The binder covers a patch of loops and neighbouring helical residues on D,D-heptose 1,7-bisphosphate phosphatase, where tyrosines and aliphatic side chains lie among charged groups. It is a minibinder of 65 residues in three helices. Every structure here is predicted, and every binding outcome is inferred from those models, not measured.

Target sequence: MKKKAVFLDRDGVINEDKGYVHKIKDFFIYPEVFPALRKLQENGFKLIVITNQSGIAVGYYTEEDFHNITKYMLNLLEKEDIKIEKVYYCPHHPEGIIPELKMKCNCRKPESGMIKQAIKEFDIDPSNSFLIGDKETDIMAGHKEGIKSILVKTGQGMKYVKDTKADFVAKNILDAVENFILKNN

Starting binder sequence: DEAEKLSKKEVKRIVKLLMKFAKKHGEKVDRDSLPKTVQKAYAKARKKGLEKEFNEAVEAFYRAN

The predicted pose of the binder on its target:
Amino acid sequence: MKKKAVFLDRDGVINEDKGYVHKIKDFFIYPEVFPALRKLQENGFKLIVITNQSGIAVGYYTEEDFHNITKYMLNLLEKEDIKIEKVYYCPHHPEGIIPELKMKCNCRKPESGMIKQAIKEFDIDPSNSFLIGDKETDIMAGHKEGIKSILVKTGQGMKYVKDTKADFVAKNILDAVENFILKNN
Amino acid sequence: DEAEKLSKKEVKRIVKLLMKFAKKHGEKVDRDSLPKTVQKAYAKARKKGLEKEFNEAVEAFYRAN
């Protein structure tokens, strides 16, 4: 039986977007994330993180920095009984000093490669799933896979509200859950 | 046989490039953390035998920016 999921951007959706967040001291989960994610779990959604991390390819921070933040984030969520099924990230960019990561790829949003991989790996039904992002590139990535996609006003989201093609515009992740996802479940 | 670290001059050159790229794209980057990050990137490339590719990537990045 196919599963339903919520695809989550990290920066600006889960945590405060300070630009290239790669240090634990700069990583702050929005308080409303905890009840939002618990409600999703209680309603049978798998939680999957899909994040662009092009700062790695450019050379602003390392893959180790990203993994340290990811471990810290997962530990904080686990203490609140929240399980992230998997964290997908794209470390690539067409420019930068890291030769192995200097490329144009299919995984960097608005491309949908990370979402496609998650759908295959967890046998996900896109029509019963949702995406929450703070940029139009997130919305585009979700739509490429037939996933209803929500723009939040946290992070960078206010920039996109006027012209977004999102299926819903939410104040934050909790608003997205309560006033769109659970009403369309 | 090859240097374990980039010279101080080379690091300064790369940091300047990264800061210019950040400014071009309106991005905030902690300049003070970049020397350590650049040395880590070089050390990793060296460990994998990719020093030449690292140097080529830096020069290509310069030509593009």

How does a candidate with the binder edits F21M, L50I and E53R compare with the starting design? It ranks far worse and is dropped. Originally, F21 in helix 1 rests against target V58 and E95, while L50 and E53 in helix 3 meet target E100 and P99, respectively. The edited binder cannot be placed reliably, so its contacts offer no explanation.

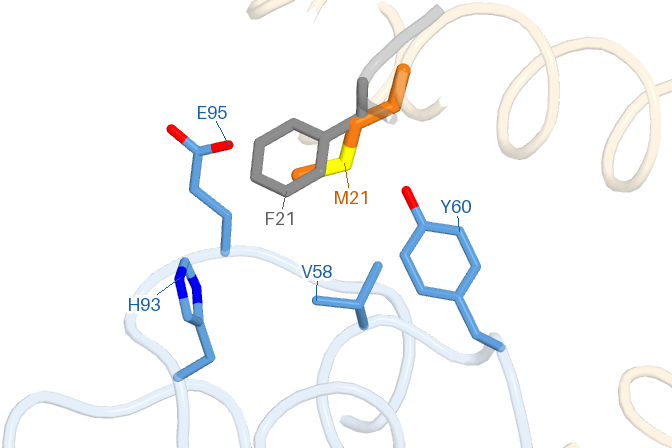
F21M is shown with target V58, Y60, H93 and E95, with the old side chain gray, the new one orange and target residues blue. In every panel, a dashed line is a polar contact in that particular model; the text follows the consensus of the predictions, so the two can differ.

What happens with I14V, L18Y and L34I? Binding is predicted to weaken greatly, so the starting design stays. In helix 1, I14 touches target I97 and L18 touches target V58 and Y60; L34 in helix 2 also meets that tyrosine. No dependable bound arrangement emerges afterward. Hydrophobic side chains differ in size and branching, which may matter for this fit.

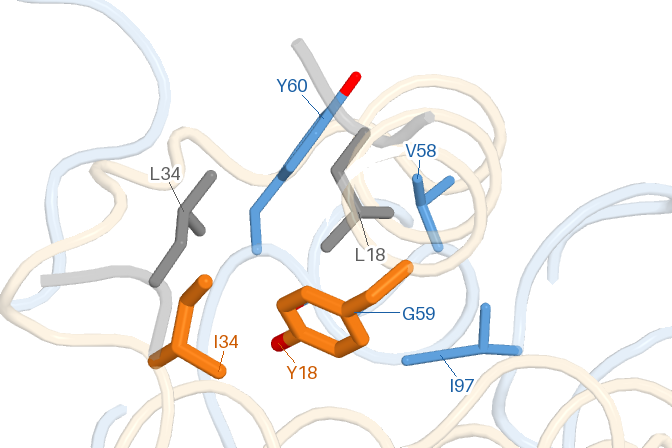
L18Y and L34I are overlaid on the earlier design's pose, beside target V58, G59, Y60 and I97.

Where do S33Y and K40T leave the design? It ranks better, and both edits are carried forward. Both sit in helix 2. S33 only grazes target H22 and K23, whereas Y33 lies against target H22, K23, Y61 and D65 and hydrogen-bonds to that aspartate. T40 settles against target T62, which K40 hardly reaches. Binder T37 also gains contact with target Y60, while binder V29 leaves target Y20. Tyrosine plausibly suits this site because its ring spans a gap and brings a hydroxyl to the carboxylate, but neither edit is tested alone.

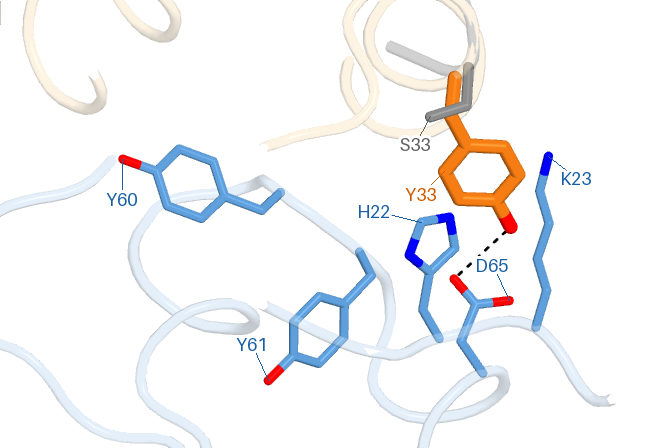
S33Y is shown with target H22, K23, Y60, Y61 and D65.

What is the effect of Y33D with A41V? The pair is predicted to be very harmful and is not kept. In helix 2, Y33D removes the ring and the hydrogen bond to target D65, and might set two negative charges side by side. A41V enlarges a residue that just skims target I97 and I98. The new complex is too uncertain to show which matters.

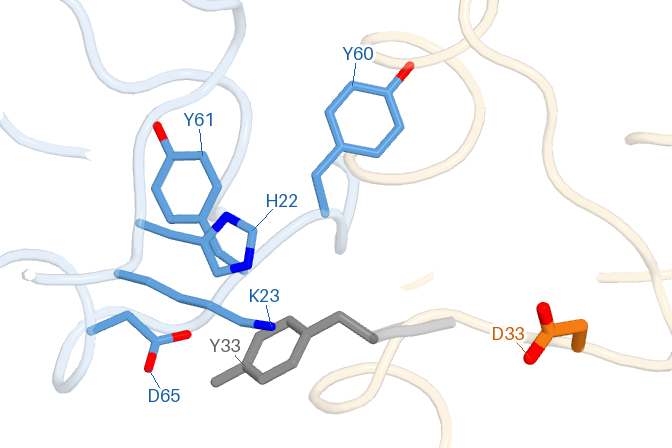
Y33D is overlaid on the earlier pose, with target H22, K23, Y60, Y61 and D65.

How do E27L, T40K and R63K fare? They rank worse than the best design so far. In the loop after helix 1, E27 hydrogen-bonds to target Y20 and Y60; L27 keeps only a packing contact with target Y20. K40 still meets target T62, and position 63 in helix 3 has no lasting contact either way. Nearby, binder L18 and F21 gain interactions with target Y60 as binder A22 loses its packing there. The missing polar contacts may contribute, though the edits cannot be separated.

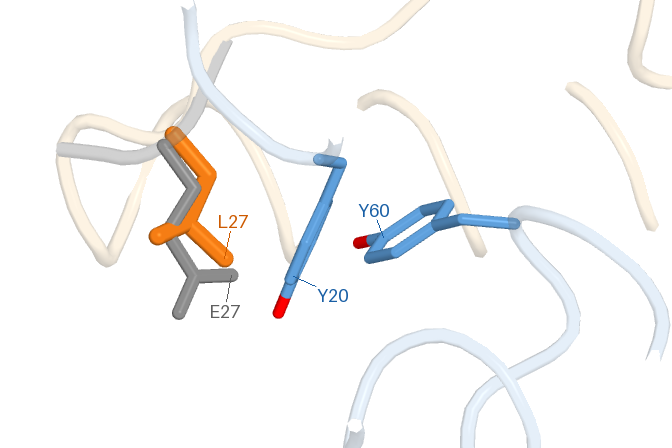
E27L is shown with target Y20 and Y60.

What follows from L18K, K48R and E53Q? Predicted binding is much weaker, and the candidate has no trustworthy placement. Beforehand, L18 sits against target V58, K48 in helix 2 forms a salt bridge with target E100, and E53 touches target P99. Arginine preserves the positive charge at 48, but lysine at 18 puts a charge into a hydrophobic contact, a possible cause of the decline.

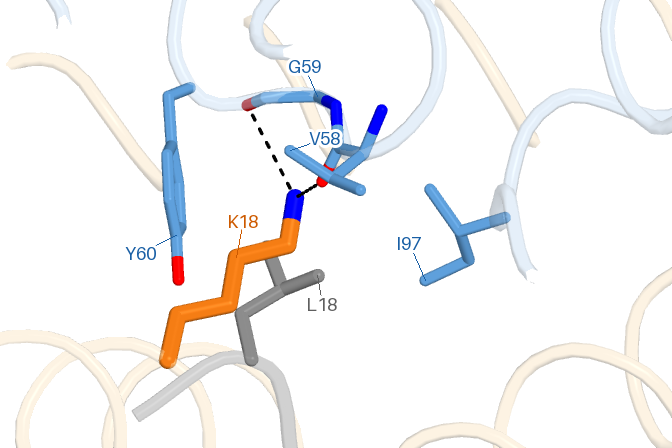
L18K is shown with target V58, G59, Y60 and I97.

How does a candidate bearing A22M, E27Y and D30Y rank? It comes out far worse. A22 in helix 1 nestles against target Y60 and makes a backbone hydrogen bond to it. In the loop, E27 bonds to target Y20 and Y60, and D30 pairs with target K23. Added bulk and the lost salt bridge could both count, but the model leaves the new contacts unresolved.

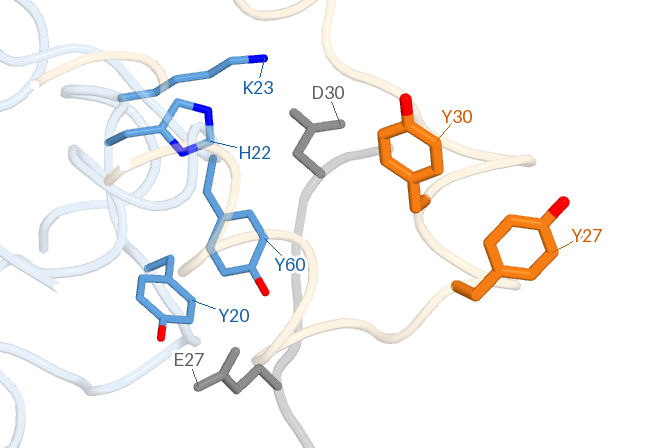
E27Y and D30Y are overlaid on the earlier pose, near target Y20, H22, K23 and Y60.

What do E27K, D30S and F54Y do together? They are predicted to weaken binding sharply and are set aside. K27 still touches target Y20, but gives up the hydrogen bonds and lies near the like charge of target K135. S30 loses the salt bridge to target K23. In helix 3, Y54 keeps the contact with target I97 and adds target P99, while binder N65 loses its hydrogen bond to target E95. The loop's shift from negative to positive near target lysines is a reasonable suspect.

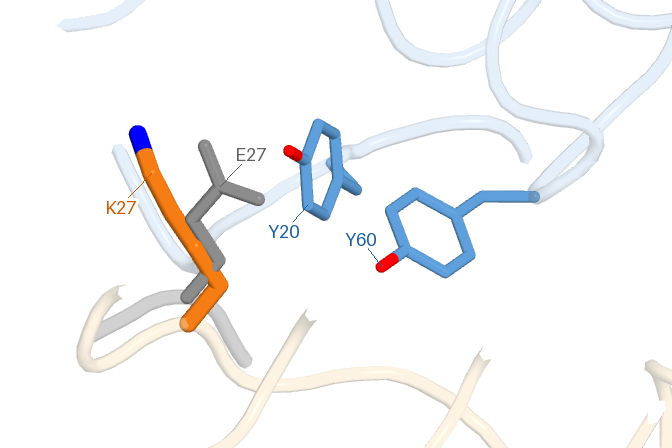
E27K is shown with target Y20 and Y60.

What becomes of the design with E27M, F54L and A57S? It ranks far below the best design so far. M27 touches target Y20 without the glutamate's hydrogen bonds. In helix 3, L54 trades target I97 for P99, and S57 stays against target I97 as the alanine does. Binder I14 also loses that isoleucine, so poorer hydrophobic cover there may be part of the cost.

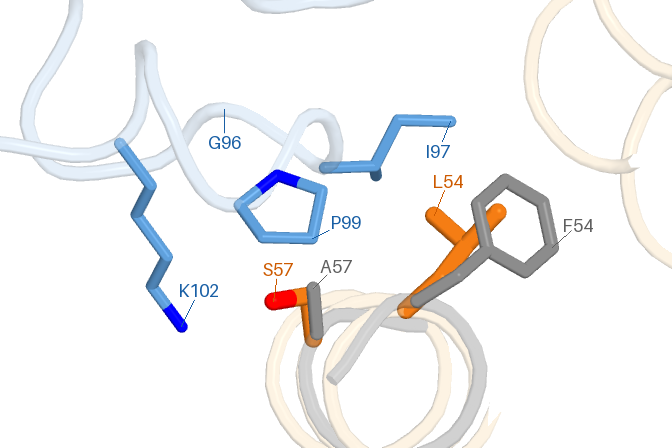
A57S and F54L are shown with target G96, I97, P99 and K102.

Are D30S, Y33D and L34Y helpful, harmless or harmful? They are predicted to be strongly harmful. The edits remove the charge that pairs with target K23, take away the ring beside target H22 and Y61, and enlarge the leucine that meets target Y60. Neighbouring interactions may fail together, although no credible complex is available to check this.

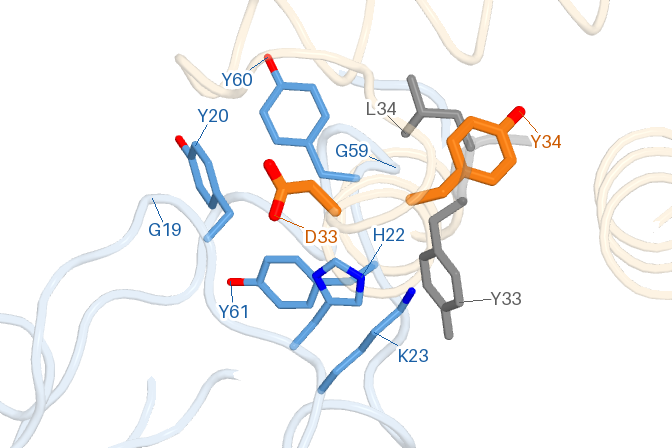
Y33D and L34Y are overlaid on the earlier pose, among target G19, Y20, H22, K23, G59, Y60 and Y61.

How does the binder respond to V29A and A57R? Its rank falls steeply, and its position on the target becomes uncertain. V29 in the loop normally leans on target Y60, and A57 on target I97. Alanine may be too short for the former contact, and a long, charged arginine may fit poorly against the isoleucine.

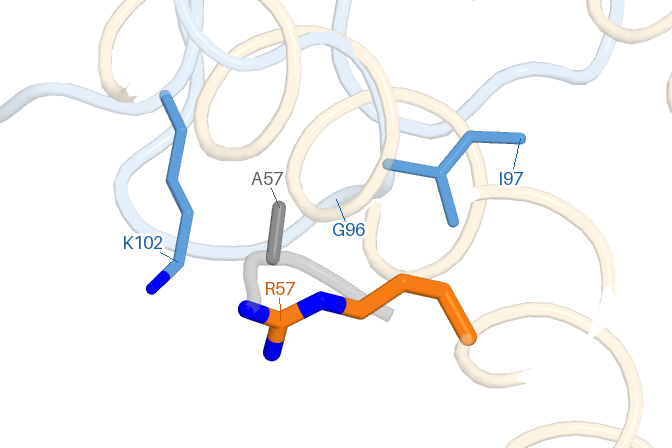
A57R is overlaid on the earlier pose, with target G96, I97 and K102.

What comes of pairing I14Y with Y33H? A large loss of binding is predicted, so the best design so far stands. I14 contacts target I97, and Y33 spans target H22, K23, Y61 and D65. Histidine is aromatic but shorter than tyrosine and might not reach the aspartate, while Y14 adds bulk. Without a reliable model of the complex, both explanations remain guesses.

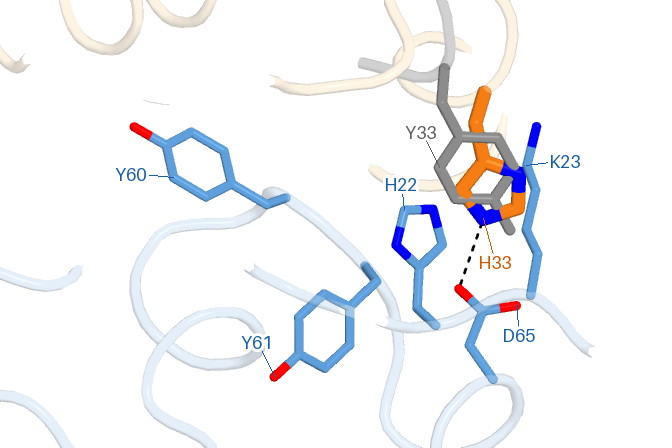
Y33H is shown with target H22, K23, Y60, Y61 and D65.

How do A41E, F54Y and F61L fare? They are predicted to strengthen binding, and this candidate becomes the best design so far. E41 makes firm contact with target I98, which A41 only brushes, despite lying near the like charge of target E64. Y54 adds target P99 to its contact with target I97. In helix 3, L61 meets target I97, where F61 lies on target E95 and G96. Binder L50 gains target P99 and binder A57 gains target K102, while binder I14, T37 and T40 give up contact with target I97, Y60 and T62, respectively. A closer fit around target I97 to P99 may explain the gain. F54Y also appears in an earlier, far worse candidate, so it guarantees nothing.

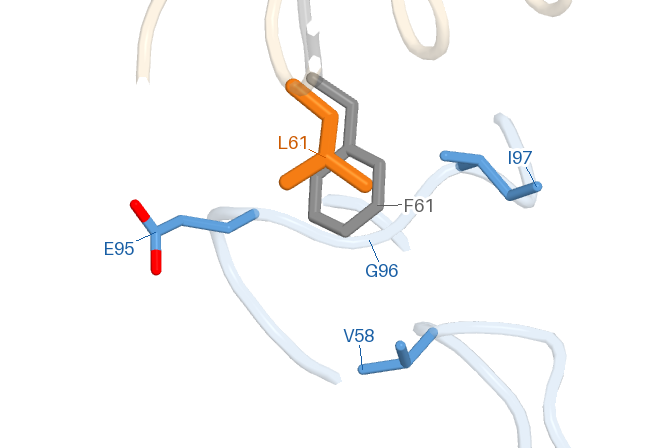
F61L is shown with target V58, E95, G96 and I97.

Where does a candidate with F21W and K28W land? It ranks worse and is dropped. W21 retains the contact with target E95 but loses the one F21 makes with target V58. Loop position 28 remains at the fringe of target K18, G19 and Y20. The larger ring at 21 may fit less well, and extra size brings no new contact at either position.

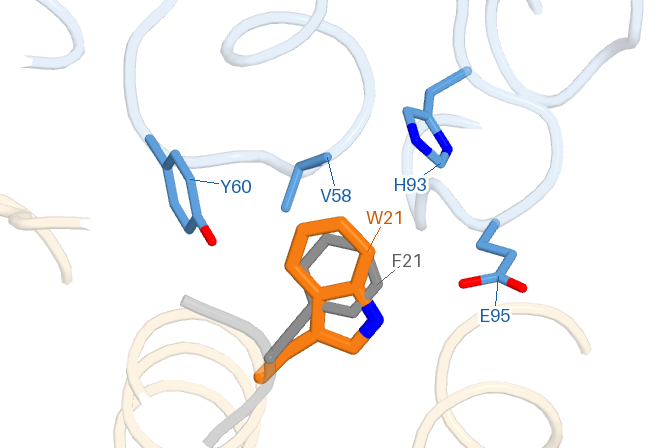
F21W is shown with target V58, Y60, H93 and E95.

What is the result of E27Q, E41I and A57S? The combination is predicted to be very harmful. Q27 adds hydrogen bonds to target Y20 and Y60, where E27 now only rests on the former. I41 removes the like-charge pairing and extends from target I98 to G59 and I97. However, S57 loses target K102, binder K44 loses its salt bridge to target E64, and binder L50 and Y54 both leave target P99. These losses may outweigh the local gains.

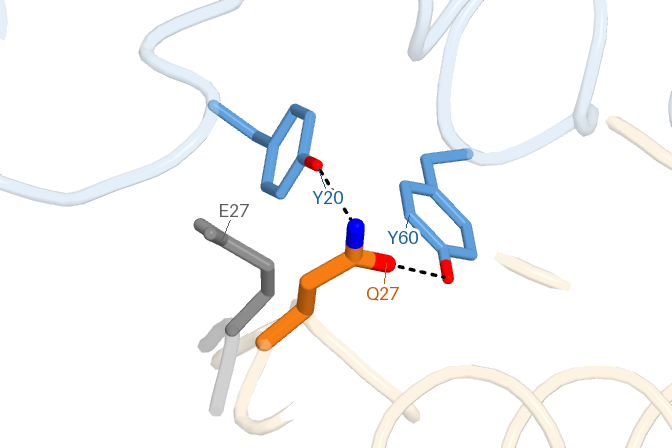
E27Q is shown with target Y20 and Y60.

How do A22S, L50A and A57I change the ranking? The candidate places far lower, with no well-defined bound position. In the best design so far, A22 sits against target Y60, L50 covers target P99 and E100, and A57 meets target I97 and K102. Added polarity at 22, lost reach at 50 or crowding at 57 could each be responsible.

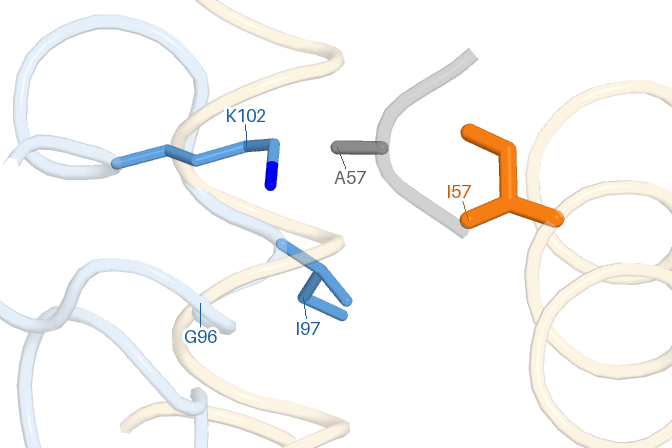
A57I is overlaid on the earlier pose, with target G96, I97 and K102.

What happens when L61Y accompanies A64R? Modelled binding weakens greatly. In helix 3, L61 contacts target I97, and A64 scarcely reaches target E95. The new placement is unreliable, so contacts do not explain the result. Earlier designs accommodate phenylalanine at 61, which argues against blaming an aromatic ring as such.

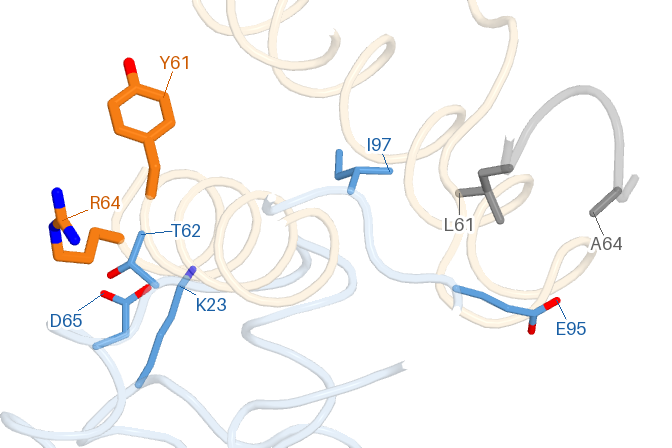
A64R and L61Y are overlaid on the earlier pose, with target K23, T62, D65, E95 and I97.

How does A22E with Y54Q compare? It ranks far worse and is not adopted. A22E puts a longer, charged side chain where the binder backbone approaches target Y60, and Y54Q removes the ring lying across target I97 and P99. Either might disturb the packing, but the predicted complex is too doubtful to tell.

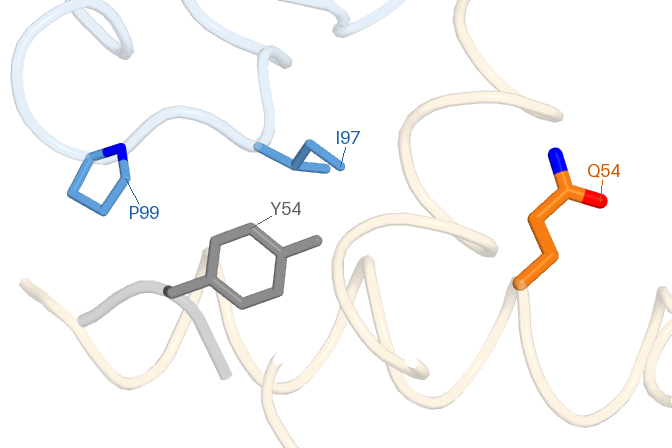
Y54Q is overlaid on the earlier pose, beside target I97 and P99.

The best design overall carries S33Y, K40T, A41E, F54Y and F61L. It ranks far better than the start, and its interface is predicted with confidence.

Final binder sequence: DEAEKLSKKEVKRIVKLLMKFAKKHGEKVDRDYLPKTVQTEYAKARKKGLEKEYNEAVEALYRAN

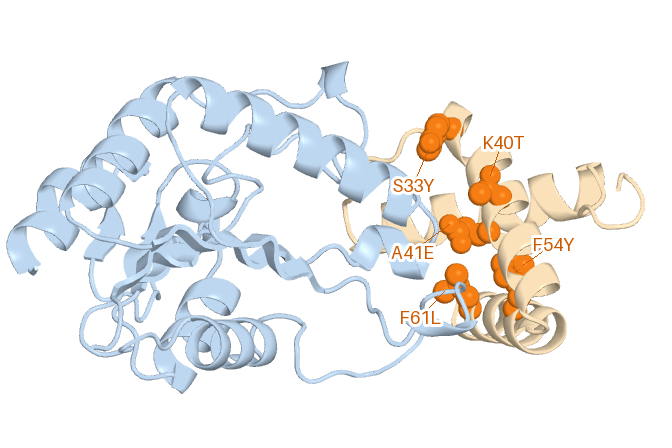
The whole final complex shows the target in pale blue and the binder in pale orange, with side chains that differ from the start as orange spheres.

Against this target, the predictions favor closely fitted hydrophobic contacts bordered by matching charges, though edits always come in groups and each single preference is an inference. Around target V58 and Y60, they favor aliphatic L18, V29 and L34, aromatic F21, and a small A22 with its backbone hydrogen bond. At binder position 33 they favor tyrosine, with its ring against target H22, K23 and Y61 and a hydrogen bond to target D65. Around target I97 and P99, they favor a ring at binder position 54, a small A57, and aliphatic L50, V58 and L61. At the border, they favor acidic E27 and D30 in the binder loop, the latter paired with target K23, and basic K44 and K48 opposite target E64 and E100.

The predictions disfavor combinations that put charge at binder positions 18, 22 or 57, enlarge the alanines at 22 or 57, strip the loop of its acids, or replace Y33 or the ring at 54. They also caution against gaining a local contact at the expense of packing and salt bridges elsewhere.